# A nanobody against an XkdX family protein

The target, an XkdX family protein from Lactobacillaceae or possibly one domain of it: MELTATDYEILKAIYTGRVSSGTPVNHFVDYCDNVIGGDPKPLVAAGYIVTDHNEINGLTEKGTKAYEAHAAQESNS

The starting nanobody (VHH), 115 residues long: QVQLQESGGGLVQAGGSLRLSCAVSGITVSTYNNYWYRQAPGKQRELVAIIDTRGDIDYADSAKGRFTISRDNTKNTVYLQMDNLKPEDTAVYYCNAAYRRREYWGQGTQVTVSS

The two are predicted to dock like this:
Amino acid sequence: MELTATDYEILKAIYTGRVSSGTPVNHFVDYCDNVIGGDPKPLVAAGYIVTDHNEINGLTEKGTKAYEAHAAQESNS
Amino acid sequence: QVQLQESGGGLVQAGGSLRLSCAVSGITVSTYNNYWYRQAPGKQRELVAIIDTRGDIDYADSAKGRFTISRDNTKNTVYLQMDNLKPEDTAVYYCNAAYRRREYWGQGTQVTVSS
């Protein structure tokens, strides 16, 4: 899956704690839509975001590595 | 019993201000993420503002620079200060408290902005 700039902003929001663990999935979807301008559902389906009992519980290892790699590339450009 | 009660809506001229209150009983408001949503006739409900359990605040693009969410933990109340109101802000405004598998909605308060 190729991630867009908006996808990375979604991962960043979770990584930095701007969207806290325990946030219900439907409110997180609305946050992504209305605050960021993105859709987190493909990221959940592709295994970047931990969801439990209809709530967000952080990034997976895959999601963490993807965000950190992206952030490192931006600082090197 | 958990209850969220919105107040402070009404009719206001464009460019005016309103302060909405969401008085909460039955839960401690600061242990939940607190949301303001709005829904205009014929439109989908949209997120306006968030204050989370840590006090971190975010706004929808439509609200940035004009609306301010706040929380008073001693009164167990969440506020939405709305400034420079426009006719497109006309909607029913809802407060919401949600964390983990618990979610509570208020019944809404009407805000009408005349040109």
């Amino acid at each position: 899956m190729e991630l867009t700039a908006t996808d990375y902003e979604i991962l960043k929001a979770i990584y930095t704690g701007r969207v806290s663990s325990g946030t219900p999935v439907n409110h997180f979807v609305d946050y992504c839509d209305n605050v960021i301008g993105g859709d987190p559902k493909p990221l959940v389906a592709a295994g970047y975001i931990v969801t439990d009992h209809n709530e967000i519980n952080g990034l997976t290892e895959k999601g963490t590595k993807a965000y950190e790699a992206h952030a490192a590339q931006e600082s090197n450009s | 019993q958990v209850q969220l009660q919105e107040s402070g809506g009404g009719l206001v001229q464009a460019g005016g201000s309103l302060r909405l209150s969401c008085a909460v009983s039955g839960i401690t408001v600061s242990t939940y993420n607190n949301y303001w949503y709005r829904q205009a006739p014929g439109k989908q409900r949209e997120l306006v503002a968030i204050i989370d359990t840590r006090g971190d605040i975010d706004y929808a693009d439509s609200a940035k620079g004009r609306f301010t969410i706040s929380r008073d933990n001693t009164k167990n109340t969440v506020y939405l200060q709305m400034d420079n109101l426009k006719p497109e802000d006309t909607a029913v405004y809802y407060c919401n408290a949600a964390y983990r598998r618990r979610e509570y909605w208020g019944q809404g308060t009407q805000v009408t902005v005349s040109s």

Residues are numbered sequentially along each chain, without an antibody numbering scheme. The site on the target includes a loop running from Gly17 to Pro24, a helical face bearing His27, Asp30, Tyr31, Asn34 and Val35, and a patch around His53 and Glu55. The nanobody lays framework residues against the helix, brings CDR2 up to the target's Arg18 and Tyr31, and extends CDR3 along Gly22 toward Glu55. CDR1 touches the target's Thr23 and His27.

All structures and binding outcomes here are computed predictions, and none comes from an experiment. Each design is built from and compared with the working design, the best one up to that point. Edits are always to the nanobody.

## The CDR3 loop

The first design carries Ala98Tyr, and it is expected to be a much weaker binder. Ala98 rests its methyl group against the target's Pro24. With tyrosine there, the nanobody can no longer be placed on the target with confidence. A likely reason is that the two surfaces lie too close together to admit an aromatic ring. The starting sequence remains the working design.

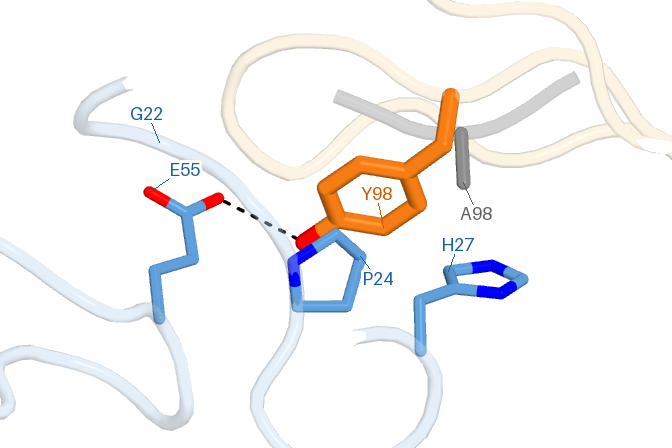
Ala98Tyr near the target's Gly22, Pro24, His27 and Glu55, with the old side chain in gray, the new one in orange and target residues in blue, as in all the close-ups. These views use one predicted model apiece and draw its polar contacts as dashes; only those that persist from model to model count as bonds in the text.

Arg102Glu, further along CDR3, is expected to enhance affinity. Neither the arginine nor the glutamate keeps a steady contact with the target, so the contacts do not explain the gain. Reversing the charge might influence how the loop sits, but that is conjecture. Glu102 joins the working design.

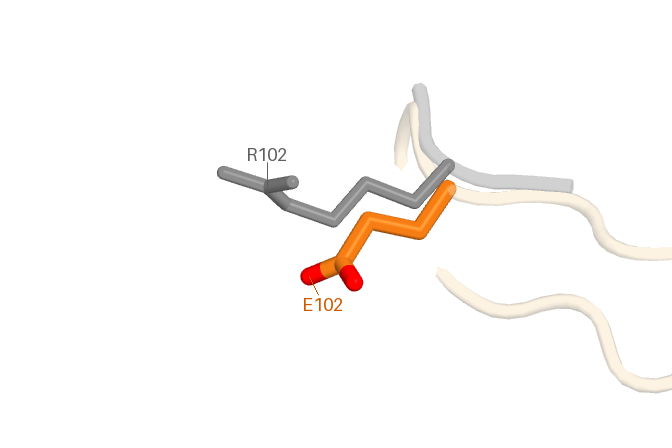
Arg102Glu, with no target residue near enough to be drawn.

With Ala98Leu, the modelled interface deteriorates sharply. Alanine's contact with the target's Pro24 gives way to an uncertain binding position. Leucine is nonpolar and should suit a proline ring chemically, so its failure alongside tyrosine points to size as the problem. Ala98 stays.

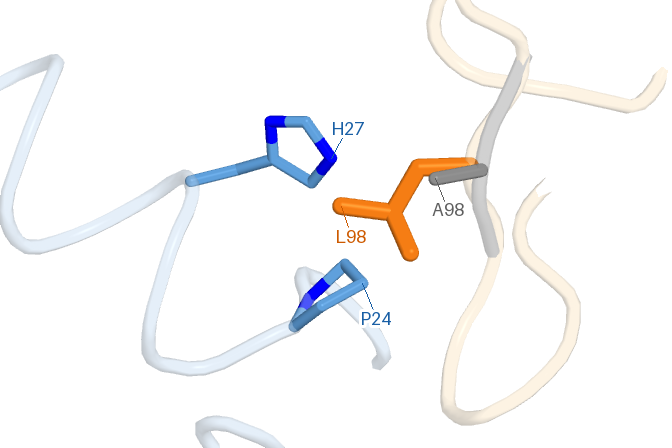
Ala98Leu laid onto the earlier design's pose, beside the target's Pro24 and His27.

## Along the target's helix

Tyr35Ala, in CDR1, is expected to reduce affinity greatly. Tyr35 lies against the target's His27, and cutting it back to a methyl group leaves no reliable model of the complex. An aromatic ring offers histidine a broad, flat surface, and alanine probably leaves a gap in its place. The tyrosine is kept.

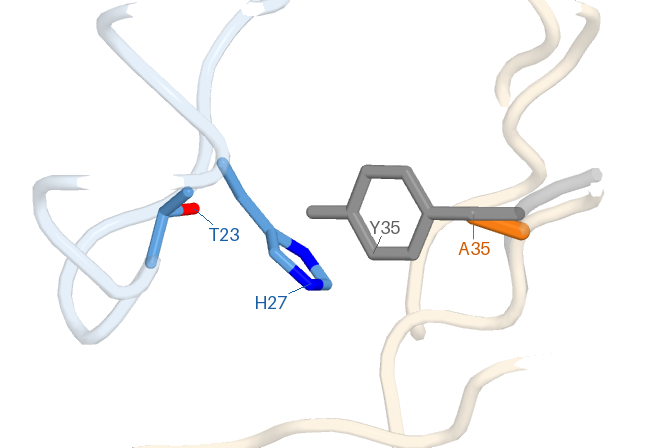
Tyr35Ala with the target's Thr23 and His27.

The next design has Asp58Met in CDR2 and is expected to be a far weaker binder. Asp58 forms a salt bridge with the target's Arg18, hydrogen-bonds to Tyr31, and sits against Tyr31 and Val35. With methionine, the docking becomes uncertain. Methionine could supply nonpolar contact but has no charge to pair with arginine, which suggests that the carboxylate is what matters here. Asp58 is retained.

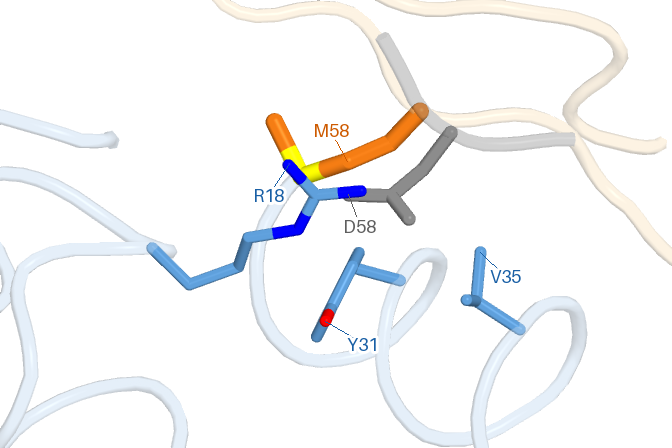
Asp58Met among the target's Arg18, Tyr31 and Val35.

When Tyr35Gly, Asn96Tyr, Ala98Gly and Tyr99Phe are made together, the modelled interface deteriorates severely. Beforehand, Tyr35 leans on the target's His27, Asn96 hydrogen-bonds to that same histidine, and Ala98 touches Pro24. Tyr99 covers the target's Gly22 and hydrogen-bonds to the backbone of Ser21. Afterwards, no dependable binding position emerges. Losing the ring at 35 could be enough, given the alanine result, but the effects cannot be separated. None of these edits is kept.

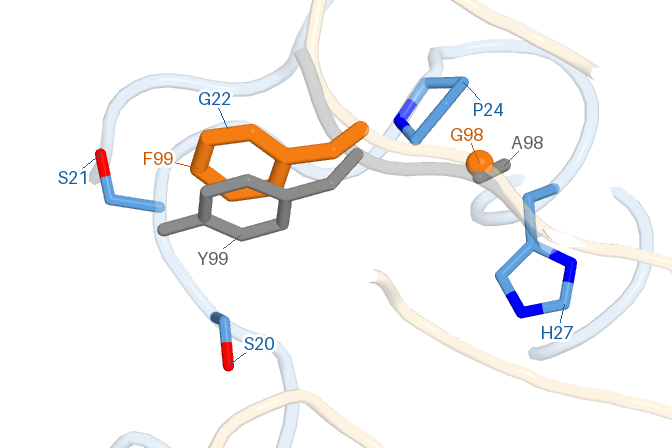
Tyr99Phe and Ala98Gly with the target's Ser20, Ser21, Gly22, Pro24 and His27.

## The target's loop from Gly17 to Gly22

Arg54Ser, in CDR2, leaves predicted affinity about the same. Arg54 hydrogen-bonds to the backbone of the target's Gly17, whereas the shorter serine makes no lasting contact. A salt bridge between the nanobody's Arg45 and the target's Asp30 also disappears. Neither interaction seems essential, a reminder that a bond seen in a model may contribute little. The working design is unchanged.

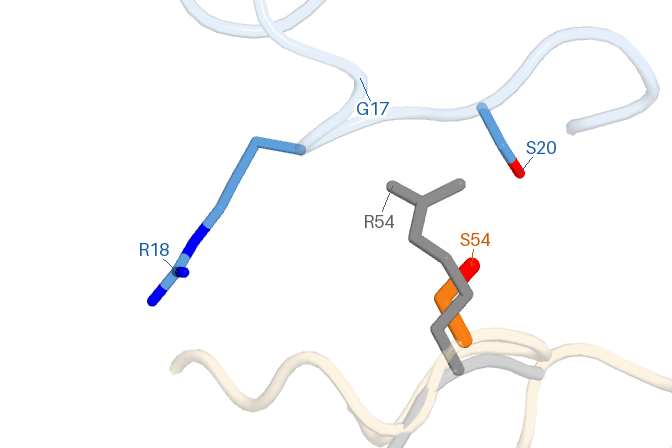
Arg54Ser near the target's Gly17, Arg18 and Ser20.

Back in CDR3, Tyr99Leu gives what is expected to be a stronger binder. Leucine gives up tyrosine's hydrogen bond to the backbone of the target's Ser21 but still lies against Gly22. Because glycine has no side chain, a neighbour can settle directly onto its backbone. Leucine may fit that surface more comfortably, and the hydrogen bond appears dispensable. Leu99 is carried forward.

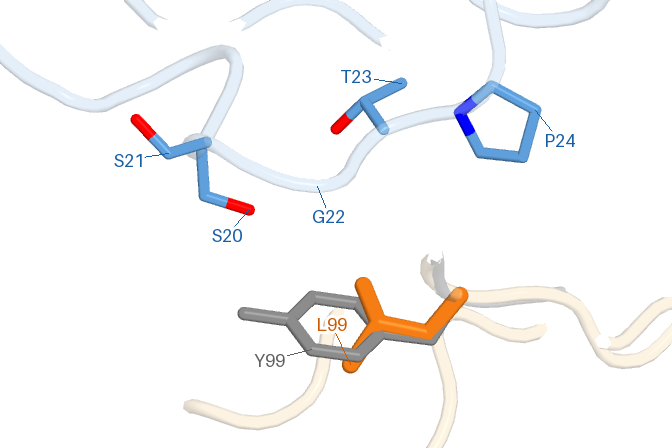
Tyr99Leu along the target's Ser20, Ser21, Gly22, Thr23 and Pro24.

After Ile57Val, the modelled interface is essentially unchanged. This CDR2 residue hydrogen-bonds to the target's Arg18 through its own backbone, and valine does so just as isoleucine does. Shortening the side chain by one carbon presumably matters little to a main-chain contact. The working design keeps Ile57.

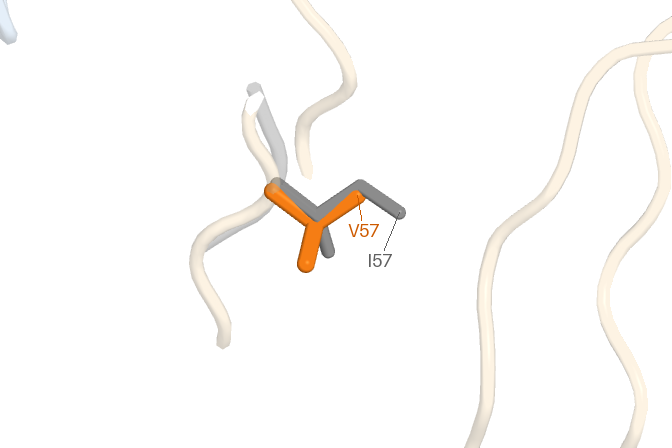
Ile57Val, with no target residue within drawing range.

## Around the target's Pro24 and Glu55

A design combining Asn33Gly, Tyr35Gly, Leu99Ile and Arg101Glu is expected to be a much weaker binder. In the working design, Asn33 only grazes the target's Ser20 and Thr23, Tyr35 meets His27, and Leu99 covers Gly22. Arg101 lies against the target's His53 and hydrogen-bonds to it. The edited nanobody finds no convincing position on the target. The ring at 35 is missing again, and Glu101 brings negative charge toward an acidic patch, but no single edit can be blamed. All are discarded.

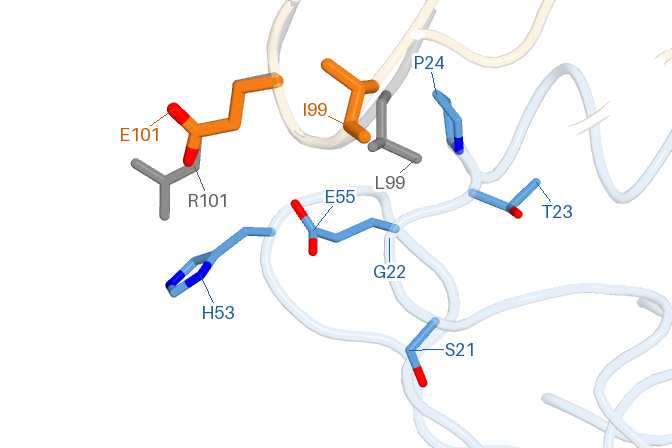
Leu99Ile and Arg101Glu laid onto the earlier design's pose, with the target's Gly22, Pro24, His53 and Glu55 among the residues shown.

Ala98His is expected to reduce affinity steeply. Where alanine fits against the target's Pro24, histidine leaves the arrangement of the complex unresolved. Tyrosine, leucine and histidine differ widely in chemistry, yet all are larger than alanine, which strengthens the inference that space is tight. Alanine remains.

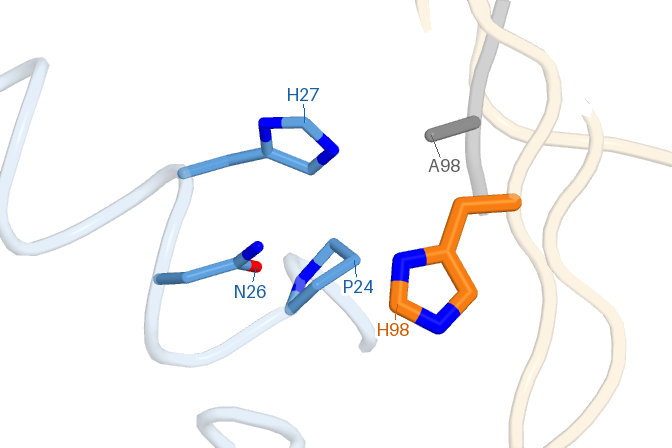
Ala98His next to the target's Pro24, Asn26 and His27.

The modelled interface deteriorates greatly with Leu99Gln. Leucine sits firmly on the target's Gly22, while glutamine only brushes it. New contacts appear elsewhere, from the nanobody's Asp56 to the target's Arg18 and from the backbone of Arg101 to the target's Glu55, but they do not compensate. Both tyrosine and leucine offer a substantial nonpolar surface, which this position seems to need and a flexible amide supplies poorly. Leu99 stays.

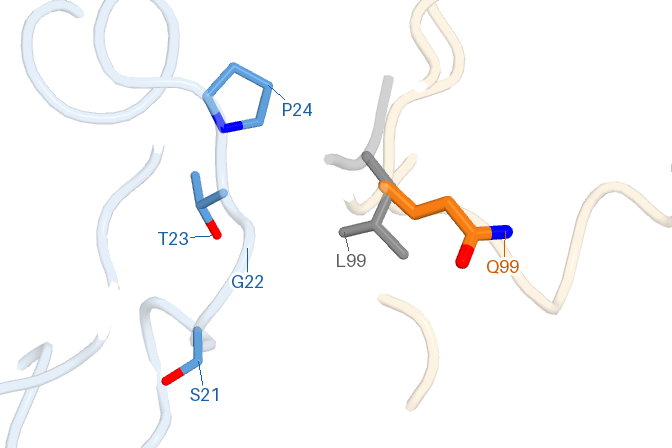
Leu99Gln facing the target's Ser21, Gly22, Thr23 and Pro24.

Arg100Asp is expected to enhance affinity. Arg100 lies against the target's Gly22 and Glu55, forms a salt bridge with Glu55 and hydrogen-bonds to the target's Asn57. Aspartate loses these contacts and puts a like charge near Glu55. It does preserve the backbone-to-backbone hydrogen bond with Gly22, and its own backbone now bonds to Glu55.

Next door, Arg101 settles against the target's Glu55 and bonds to it through the main chain. Further off, the nanobody's Asp56 gains contact with the target's Arg18, while Asp58 loses its hydrogen bond to Tyr31. Charge pairing alone would suggest the opposite outcome, so perhaps the shorter side chain lets the CDR3 backbone approach more closely. Asp100 enters the working design.

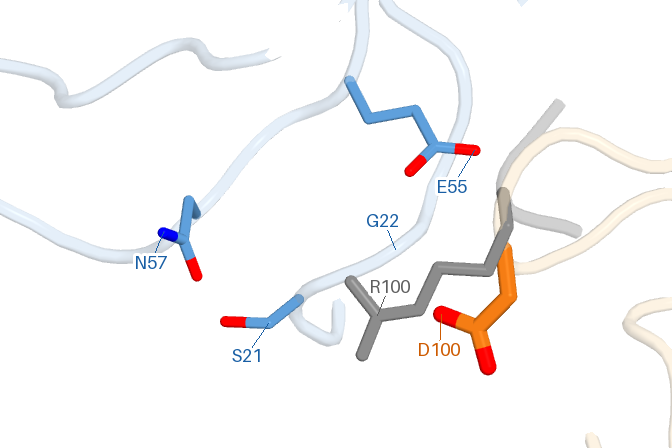
Arg100Asp with the target's Ser21, Gly22, Glu55 and Asn57.

## CDR2 and CDR1 around the target's Arg18

With Ile50Leu, Asp52Asn, Arg54Asn and Ile57Asn together in CDR2, the modelled interface improves. Leu50 lies against the target's Tyr31 as isoleucine does. The nanobody's Asp52 hardly reaches the target's Arg18, but Asn52 hydrogen-bonds to its backbone. Asn54 gives up arginine's bond to the target's Gly17 and only skims it, while the new Asn57 keeps the main-chain bond to Arg18.

The unedited Asp58 also gains close contact with the target's Arg18 and recovers its hydrogen bond to Tyr31. The group may seat CDR2 more snugly, though no individual edit can take the credit. All four are carried forward.

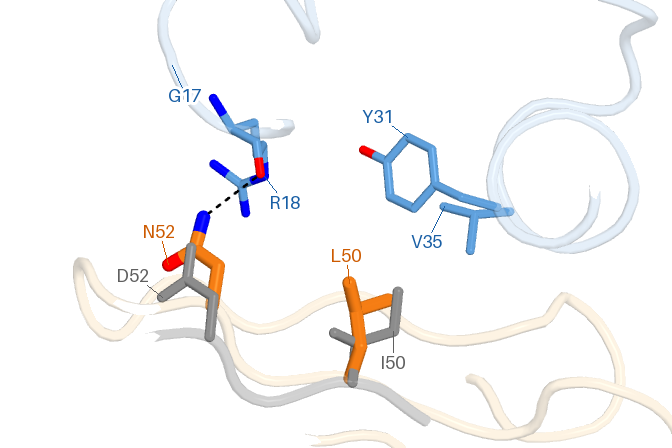
Ile50Leu and Asp52Asn with the target's Gly17, Arg18, Tyr31 and Val35.

Tyr59His is expected to make no appreciable difference to affinity. Tyr59 has only glancing contact with the target's Asn34 and Val35, and histidine just reaches Val35. The position appears too peripheral for this exchange of rings to matter. Tyr59 is left in place.

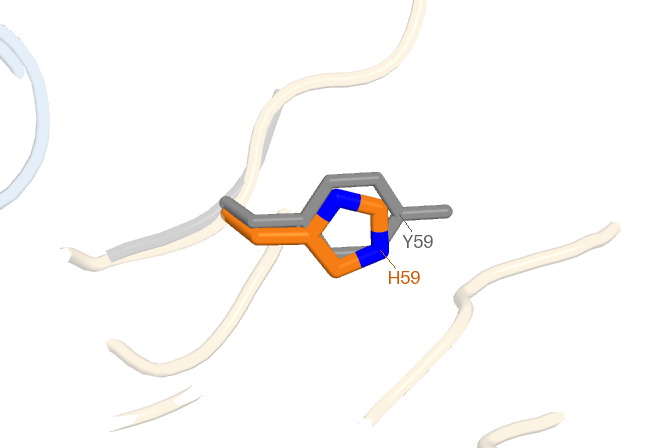
Tyr59His, with no target residue close enough to appear.

Asn33Tyr, in CDR1, yields a design expected to be a weaker binder. In the working design, Asn33 hydrogen-bonds to the target's Thr23. Tyrosine instead bonds to the backbone of Arg18 and Ser20, adds a bond to the Ser20 side chain, and presses against Val19 and Ser20. Meanwhile, the nanobody's Asp58 loses its close packing with the target's Arg18. The larger ring may disturb the seating of CDR2, so that its extra contacts bring no net benefit. Asn33 is kept.

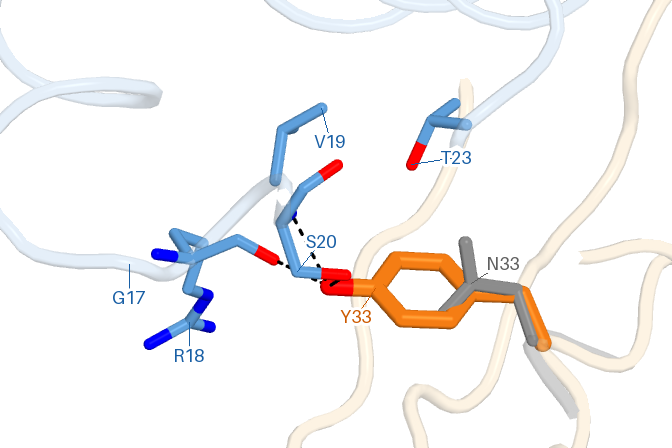
Asn33Tyr beside the target's Gly17, Arg18, Val19, Ser20 and Thr23.

## The whole interface

The best design overall carries Ile50Leu, Asp52Asn, Arg54Asn, Ile57Asn, Tyr99Leu, Arg100Asp and Arg102Glu. It is expected to be a much stronger binder than the starting nanobody, and its interface is modelled with confidence.

Its sequence: QVQLQESGGGLVQAGGSLRLSCAVSGITVSTYNNYWYRQAPGKQRELVALINTNGDNDYADSAKGRFTISRDNTKNTVYLQMDNLKPEDTAVYYCNAALDREEYWGQGTQVTVSS

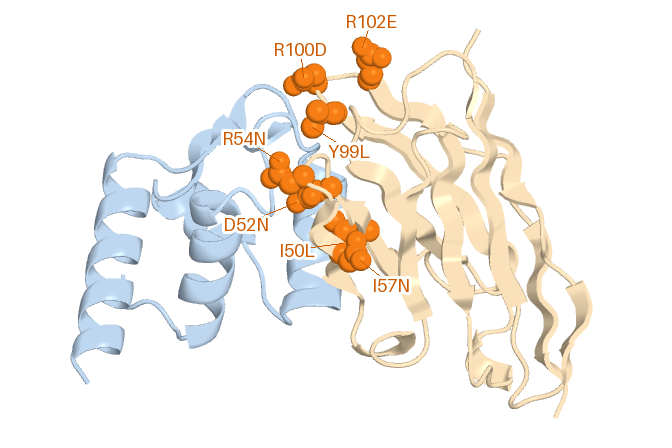
The final complex, with the target in pale blue, the nanobody in pale orange and side chains that differ from the start as orange spheres.

## What this target wants from a binder

On the helix, the predictions favor an aromatic ring at binder position 35 against the target's His27, and aspartate at 58 to engage Arg18 and Tyr31. The binder's Tyr37, Leu47, Asn96 and Glu103 also meet this face, though none is edited alone.

Along the target's loop, they favor a small residue at 98 against Pro24, leucine at 99 over Gly22, and asparagine rather than tyrosine at 33. The CDR2 set of Leu50, Asn52, Asn54 and Asn57 is favored as a group. Binder positions 57 and 100 hold on through their backbones, and aspartate is preferred to arginine at 100 despite the target's nearby Glu55. In the final model, the binder's Arg101 rests on the target's His53 and Glu55 and forms a salt bridge with the target's Asp52. Glutamate is favored at 102 for reasons the contacts do not reveal, while 54, 57 and 59 tolerate the single edits tried.

The predictions argue against adding bulk at 33 or 98, stripping the ring from 35, replacing the carboxylate at 58 with a nonpolar side chain, and putting a polar amide at 99.